# Exploring a minibinder's interface with RsfS

The target was ribosomal silencing factor RsfS from Spirochaetia.

Target sequence: MTEAKKQNPSLASQRKTQPAVDPEAHELAMEIVEILEEKSAARILAINLEQVNPYFCIFVIASANSMVQLKTLGREVQKRLGHKLVARGLKADDIESGWVIQDFGDVILHLFMPDQRSFYNLERLWGDAPVVYRSQDLETESSAE

Starting binder: SKNMTKETFLADIDARLARGEADAQVKAYIRIADLLWGDDPEARRRIDRHFRLYDEIAARLAQ

Predicted structure:
């Protein structure tokens, strides 16, 4: 690190790290993440949209490895957190489509079959959004380059 | 910023469809609007029209 002074990093560039996250939304997102981890959902990602999108606060995005698991994940989240759903809960048509959406107000849960996740690519739509949580299998993918 | 929520989001979908866009991104936006405002009668009609226009454009693009 002795020759790291080629460019003088400003305090401004060091402060371009992370926007604030609504604590209540963050807590709810982490409750959802905990359920998804317990039930072995894959590629769990939570992103903060408050600073990059005027419509949403936090998306939690995860993959199921089978339609059976997709149904199980949706049912488990609804069972444990359904009292926090704003409008609509788990729908059979969403399960059959391979994309389940559950609206918790400040947090929107997206559960995908892998091909549907790749096709819609929601995380790329807001690729500049700060990451709130990234599961280990996603961390491994990023560092494998 | 909240003033840009429902009307601006729905108008953005309108604009994309008017340009003949019917890709996965537009479909995802319509489904998200349906989730957020599908129970609002005014928005319901617009969202239903968005799905119909999407299908028509996608069918033309597939030819």
């Amino acid at each position: 690190m002795t020759e790291a002074k080629k460019q003088n990093p400003s305090l401004a560039s060091q402060r371009k790290t992370q926007p604030a996250v609504d604590p209540e939304a963050h807590e709810l997102a982490m409750e959802i993440v905990e359920i998804l981890e317990e039930k072995s959902a894959a590629r769990i990602l939570a992103i903060n949209l408050e600073q990059v999108n005027p419509y949403f606060c936090i998306f939690v995005i995860a993959s199921a490895n089978s339609m059976v698991q997709l149904k199980t994940l949706g049912r488990e989240v609804q069972k444990r957190l359904g009292h926090k759903l704003v409008a609509r809960g788990l729908k059979a048509d969403d399960i059959e489509s391979g994309w389940v959406i559950q609206d918790f107000g400040d947090v929107i849960l997206h559960l995908f079959m892998p091909d549907q996740r790749s096709f819609y690519n929601l995380e790329r739509l807001w690729g500049d959004a700060p990451v709130v949580y990234r599961s280990q299998d996603l961390e491994t993918e990023s560092s494998a380059e | 910023s909240k003033n840009m929520t429902k009307e601006t989001f729905l108008a953005d979908i309108d604009a994309r469809l008017a340009r003949g866009e019917a890709d996965a991104q537009v479909k995802a936006y319509i489904r998200i609007a349906d989730l957020l405002w599908g129970d609002d009668p005014e928005a319901r009609r617009r969202i239903d029209r968005h799905f119909r226009l999407y299908d028509e454009i996608a069918a033309r693009l597939a030819q």

All structures here were computed, so every effect on binding is a prediction rather than a measurement.

## The N-terminus, helix 2 and the loop beyond

Round 1 tried S1A at the binder's N-terminus, and predicted affinity was neither raised nor lowered. Neither serine nor alanine made lasting contact with the target, and the starting design remained the running best.

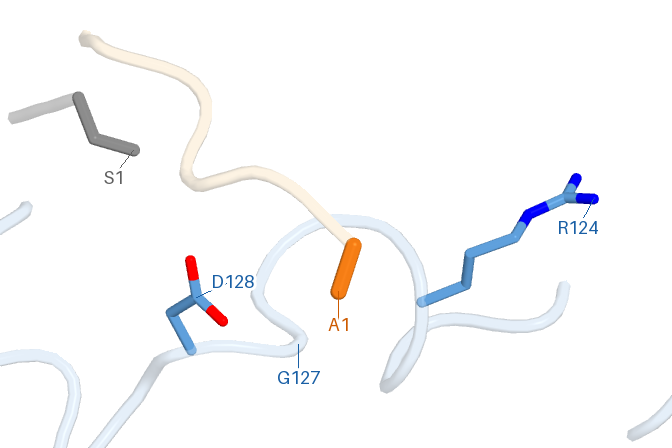
S1A near target Arg124, Gly127 and Asp128, with the old side chain in gray, the new one in orange and target residues in blue. Each close-up shows one of several predicted models, with close polar atoms joined by dashes; the description keeps to bonds found in a majority of the models.

With L36A in round 2, binding was predicted to be poorer. Binder Leu36, on helix 2, had only grazed target Asp103 and Ile108, yet the alanine variant had no reliable binding pose. Even that light contact may have needed a side chain with some reach.

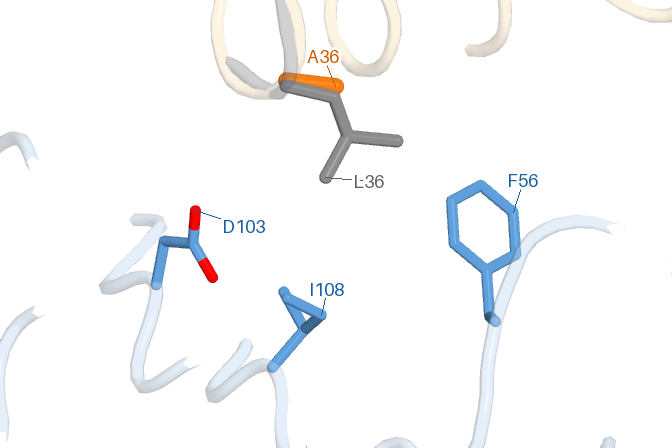
L36A with target Phe56, Asp103 and Ile108.

Modelled engagement of the target by round 3's K27P variant was essentially unchanged. Neither residue held a target contact from this helix 2 site, although the binder shifted and its Leu36 settled against target Asp103. Proline often disrupts helices but seemed tolerated here. It was not kept.

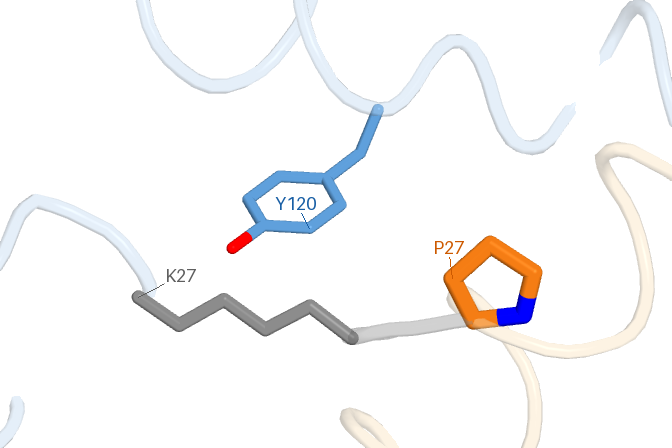
K27P beside target Tyr120.

In round 4, I32K was unfavorable for predicted binding. Binder Ile32, also on helix 2, had brushed target Phe59, and with lysine the binder could not be placed with confidence. The likely problem was a charge brought into greasy surroundings.

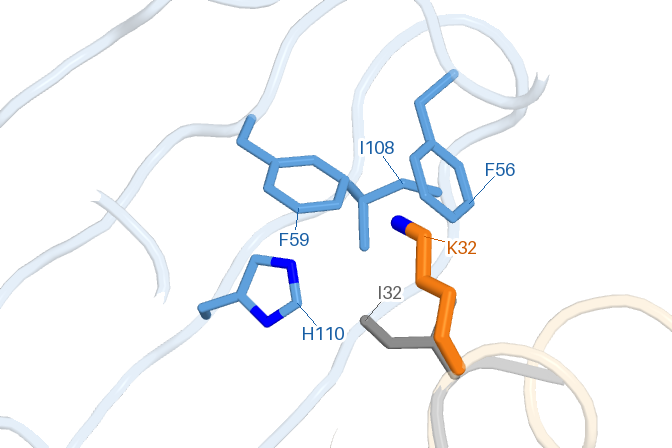
I32K among target Phe56, Phe59, Ile108 and His110.

Round 5 tried D39E, and computed affinity stayed about level. Neither acid held on to the target from this binder loop, so the extra length apparently had nothing to reach.

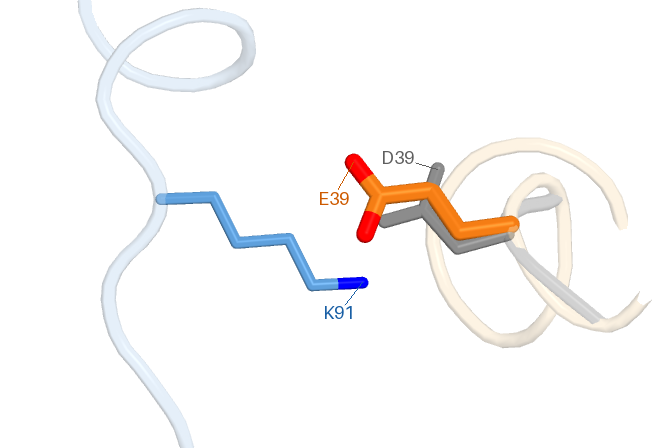
D39E near target Lys91.

With Y29N in round 6, binding was expected to be poorer. Binder Tyr29 on helix 2 had rested against target Trp126, while the asparagine variant found no convincing pose. A small polar amide probably could not replace the ring's broad packing surface.

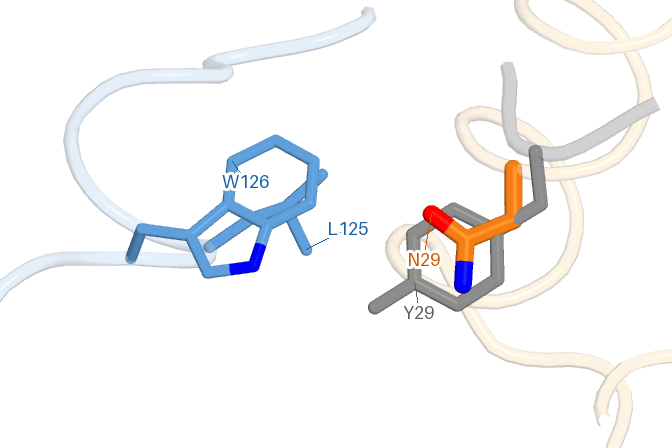
Y29N with target Leu125 and Trp126.

## Helix 1 and the middle of helix 2

Predicted engagement by the T8I variant held steady in round 7. On binder helix 1, isoleucine packed against target Tyr55, which threonine had only skimmed. The closer contact brought no clear benefit, so Thr8 stayed.

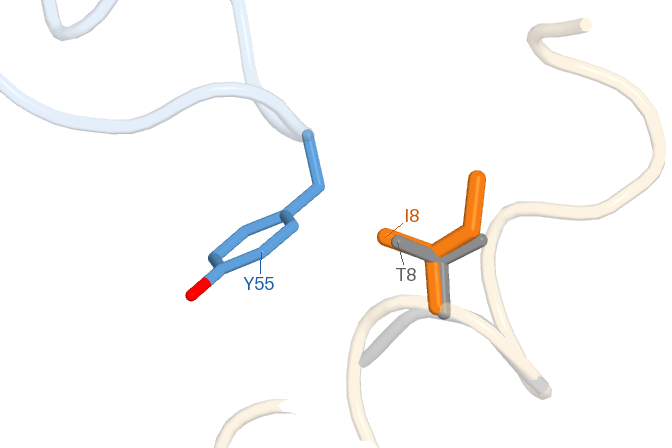
T8I beside target Tyr55.

In round 8, R31E was neutral for modelled binding. Binder Arg31 on helix 2 had formed a salt bridge with target Asp94 and leaned on target Trp99. Glutamate lost the bridge but kept the Trp99 contact, adding packing and a hydrogen bond to target Tyr120. The gains may have offset the loss.

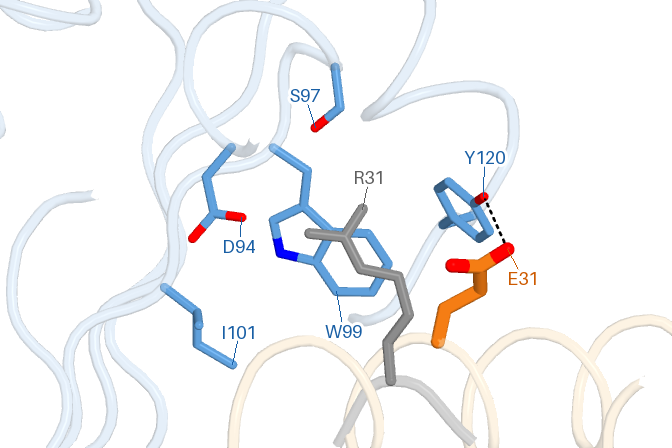
R31E with target Asp94, Ser97, Trp99, Ile101 and Tyr120.

Round 9 tried I32Y, and predicted affinity was lowered. As with lysine, replacing the isoleucine beside target Phe59 left the binder without a dependable pose. Both replacements are longer and have polar tips, suggesting that this site preferred a compact, nonpolar side chain.

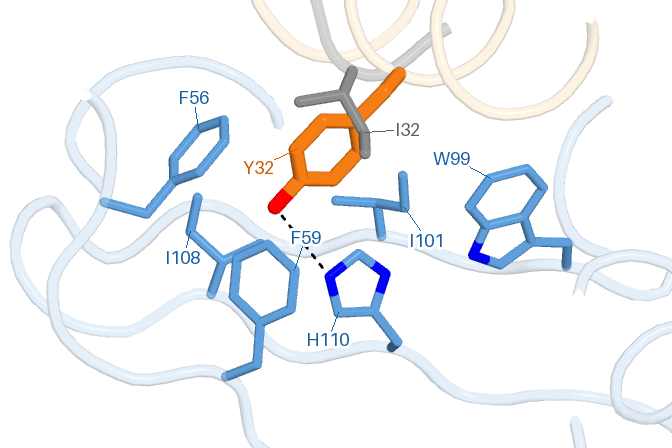
I32Y among target Phe56, Phe59, Trp99, Ile101, Ile108 and His110.

With F9K in round 10, binding was predicted to be poorer. Binder Phe9 on helix 1 had nestled against Tyr55 and Phe56 in a target loop, whereas lysine left the pose uncertain. Those rings may have been a poor setting for a charged group that prefers water.

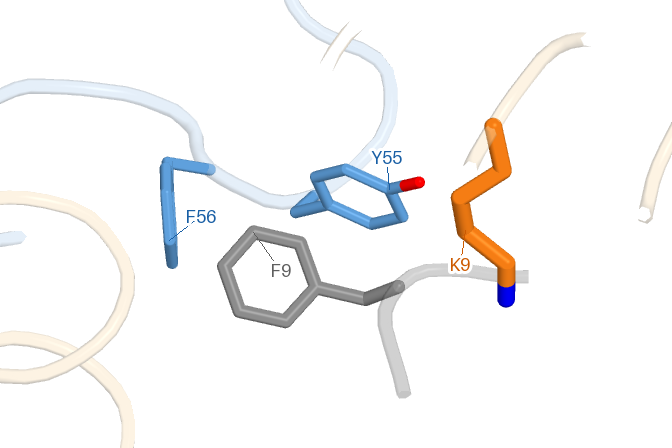
F9K with target Tyr55 and Phe56.

Computed engagement by round 11's F9A variant was much the same as the running best's. Alanine kept the contact with target Tyr55 but lost Phe56. The pose shifted, bringing binder Ile32 against target His110 and giving binder Leu35 a backbone hydrogen bond to target Arg88. Lysine's penalty therefore probably reflected more than the missing ring. The starting design still stood as the running best.

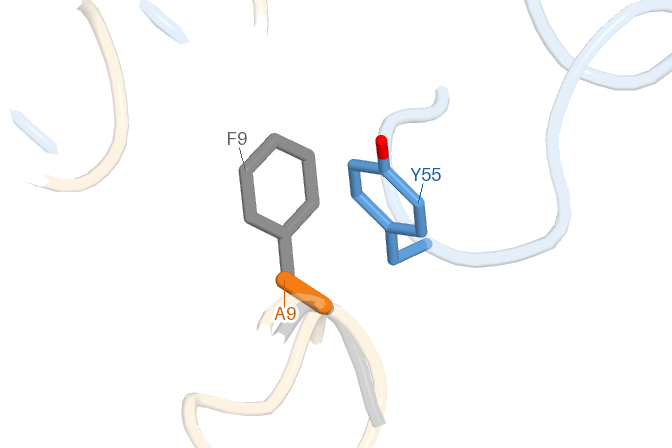
F9A beside target Tyr55.

## The two ends of helix 2

In round 12, L36W was favorable for predicted binding and became the running best. Where leucine had hardly reached target Asp103 and Ile108, tryptophan lay against target Phe56 and hydrogen-bonded to Asp103. Its large ring and NH donor plausibly suited this partly aromatic, partly acidic patch. The binder also moved, so that its Lys27 hydrogen-bonded to target Tyr120 and its Arg31 met target Ile101, which may have contributed.

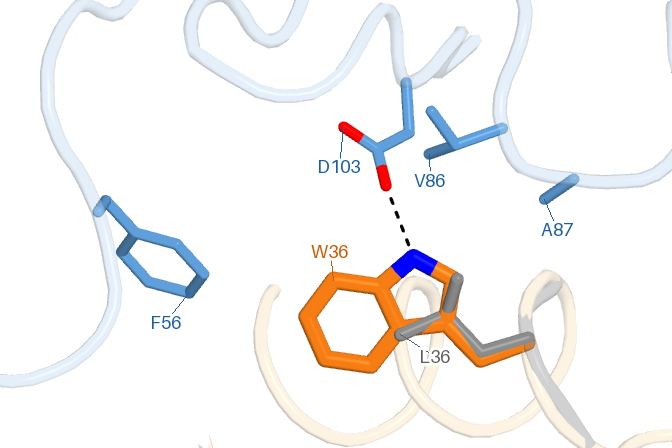
L36W with target Phe56, Val86, Ala87 and Asp103.

Round 13 added Q25E near the other end of the helix, and computed affinity was raised. Binder Gln25 had packed against target Trp126, and glutamate touched both that residue and target Leu125. No new salt bridge appeared, so the contacts did not explain why a negative charge would help. The change was carried forward.

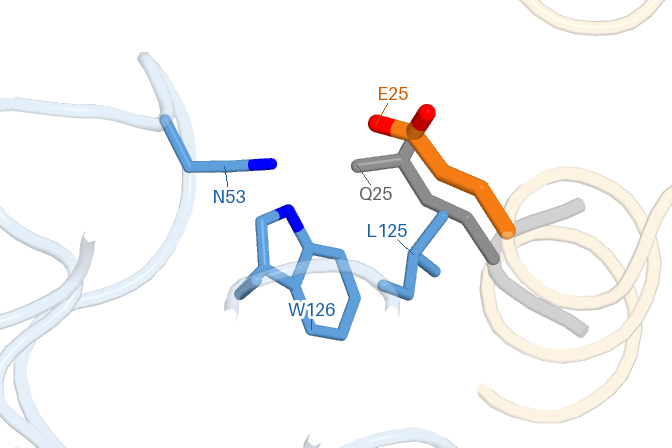
Q25E with target Asn53, Leu125 and Trp126.

With W36R in round 14, binding was predicted to be far better. Arginine gave up tryptophan's contact with target Phe56, but lay along target Asp103, formed a salt bridge with it and hydrogen-bonded to the backbone of target Gly105. Nearby, binder Ile32 gained packing against target Ile108, binder Asp34 moved its salt bridge from target Arg88 to Lys91, and binder Leu35 lost touch with target Ala87.

Alanine, leucine, tryptophan and arginine together suggested that position 36 rewarded reaching target Asp103 with a hydrogen bond donor, especially a positively charged one. The running best now carried Glu25 and Arg36.

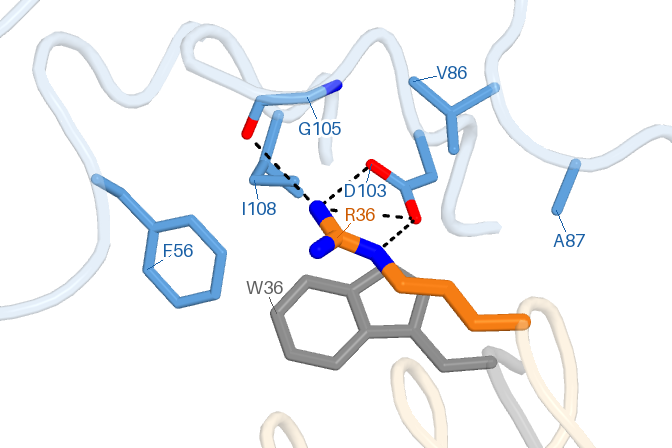
W36R with target Phe56, Val86, Ala87, Asp103, Gly105 and Ile108.

## Around the target's Tyr55 loop

Modelled engagement by the K2R variant barely moved in round 15. In the running best, binder Lys2 hydrogen-bonded to the backbones of target Glu50 and Asn53 and lay against Glu50 and the stretch from Pro54 to Cys57. Arginine kept only Tyr55 and Cys57 of those partners but formed a salt bridge with target Asp106. The trade appeared even, and Lys2 stayed.

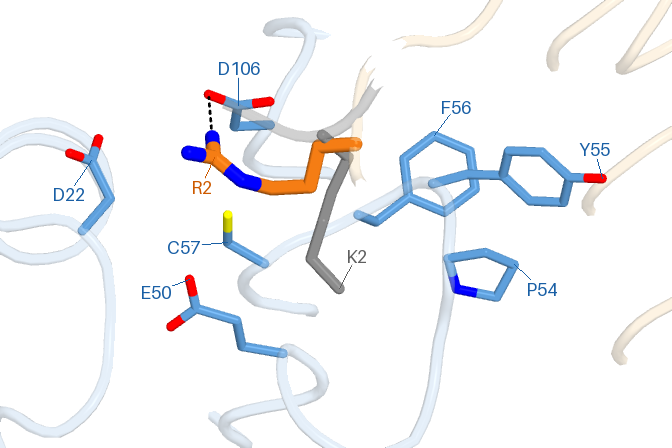
K2R with target Glu50, Pro54, Tyr55, Phe56, Cys57 and Asp106.

In round 16, D12M was neutral for predicted binding and was not kept. Binder Asp12 on helix 1 had both packed against and hydrogen-bonded to target Tyr55, and methionine retained only the packing. Binder Tyr29 also lost contact with Tyr55, while binder Glu25 regained a lapsed contact with target Leu125. The hydrogen bond seemed dispensable.

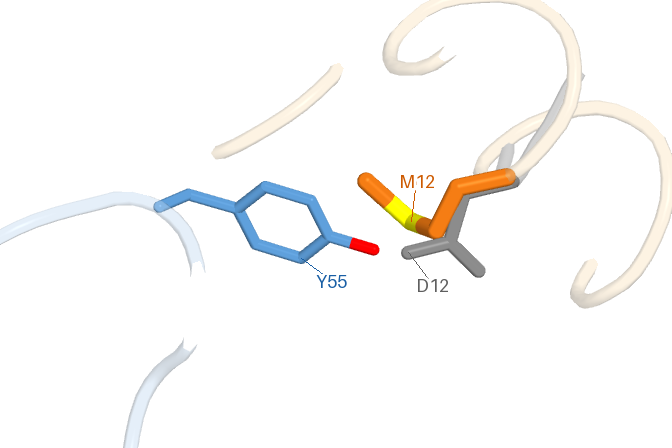
D12M beside target Tyr55.

Round 17 tried Y29W, and expected affinity neither rose nor fell. Binder Tyr29 had changed partners since the start, and now hydrogen-bonded to target Asn53 and sat against target Tyr55 and Phe56. Tryptophan kept only Tyr55, while binder Glu25 took up a hydrogen bond to Asn53. A large ring may have been what asparagine lacked, although that change was tested in an earlier pose. Tyr29 stayed.

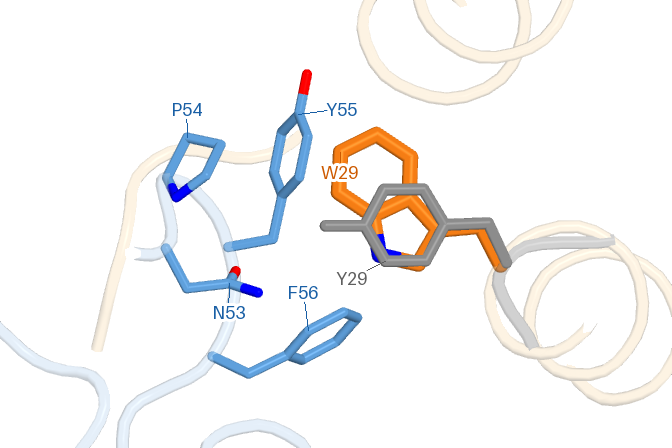
Y29W with target Asn53, Pro54, Tyr55 and Phe56.

## Helix 3 and the N-terminal loop

With Y54I in round 18, binding was predicted to be comparable. Binder Tyr54 on helix 3 had only glanced off target Tyr120, and isoleucine made no persistent contact. There was apparently little to lose here, and the running best was retained.

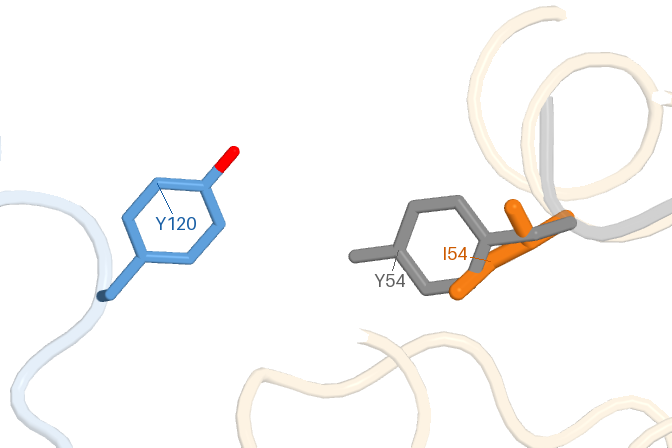
Y54I near target Tyr120.

Computed engagement by round 19's K2A variant was about unchanged, and the change was not adopted. Alanine lost all of lysine's contacts with the target loop, and binder Met4 slipped off target Tyr55. The contacts did not explain why this cost so little, a reminder that a well-connected residue need not be an essential one.

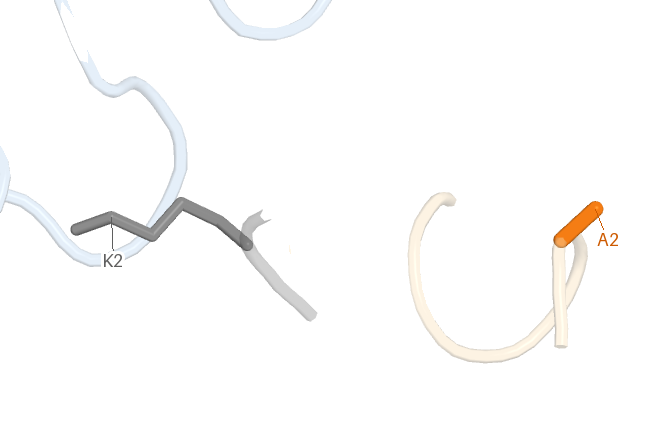
K2A, with no target residue close enough to be drawn.

## The interface as a whole

The best design was the one from round 14, carrying Q25E and L36R relative to the start. It was predicted to bind far better than the starting design, with a confidently modelled interface.

Final binder: SKNMTKETFLADIDARLARGEADAEVKAYIRIADLRWGDDPEARRRIDRHFRLYDEIAARLAQ

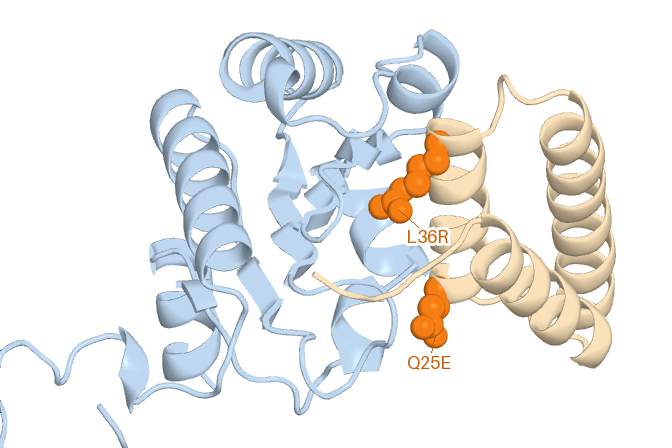
The final complex, with the target in pale blue, the binder in pale orange and side chains that differ from the start as orange spheres.

The predictions favored a binder anchored by helix 2. Above all, they favored a long, positively charged donor at binder position 36, where arginine reached target Asp103 and the Gly105 backbone. They also preferred glutamate to glutamine at position 25 beside target Trp126, a compact hydrophobe at position 32 against target Phe56 and Ile108, and an aromatic ring at position 29 by the target's Tyr55 loop. Binder position 9, facing that same loop, accepted either a large or a small nonpolar side chain.

The binder residues to avoid, by these predictions, were alanine at 36, lysine or tyrosine at 32, asparagine at 29 and lysine at 9. Changes at the N-terminus, in the loop after helix 2 and on helix 3 made little computed difference, and neither did exchanging contacts at positions 8, 12 and 31.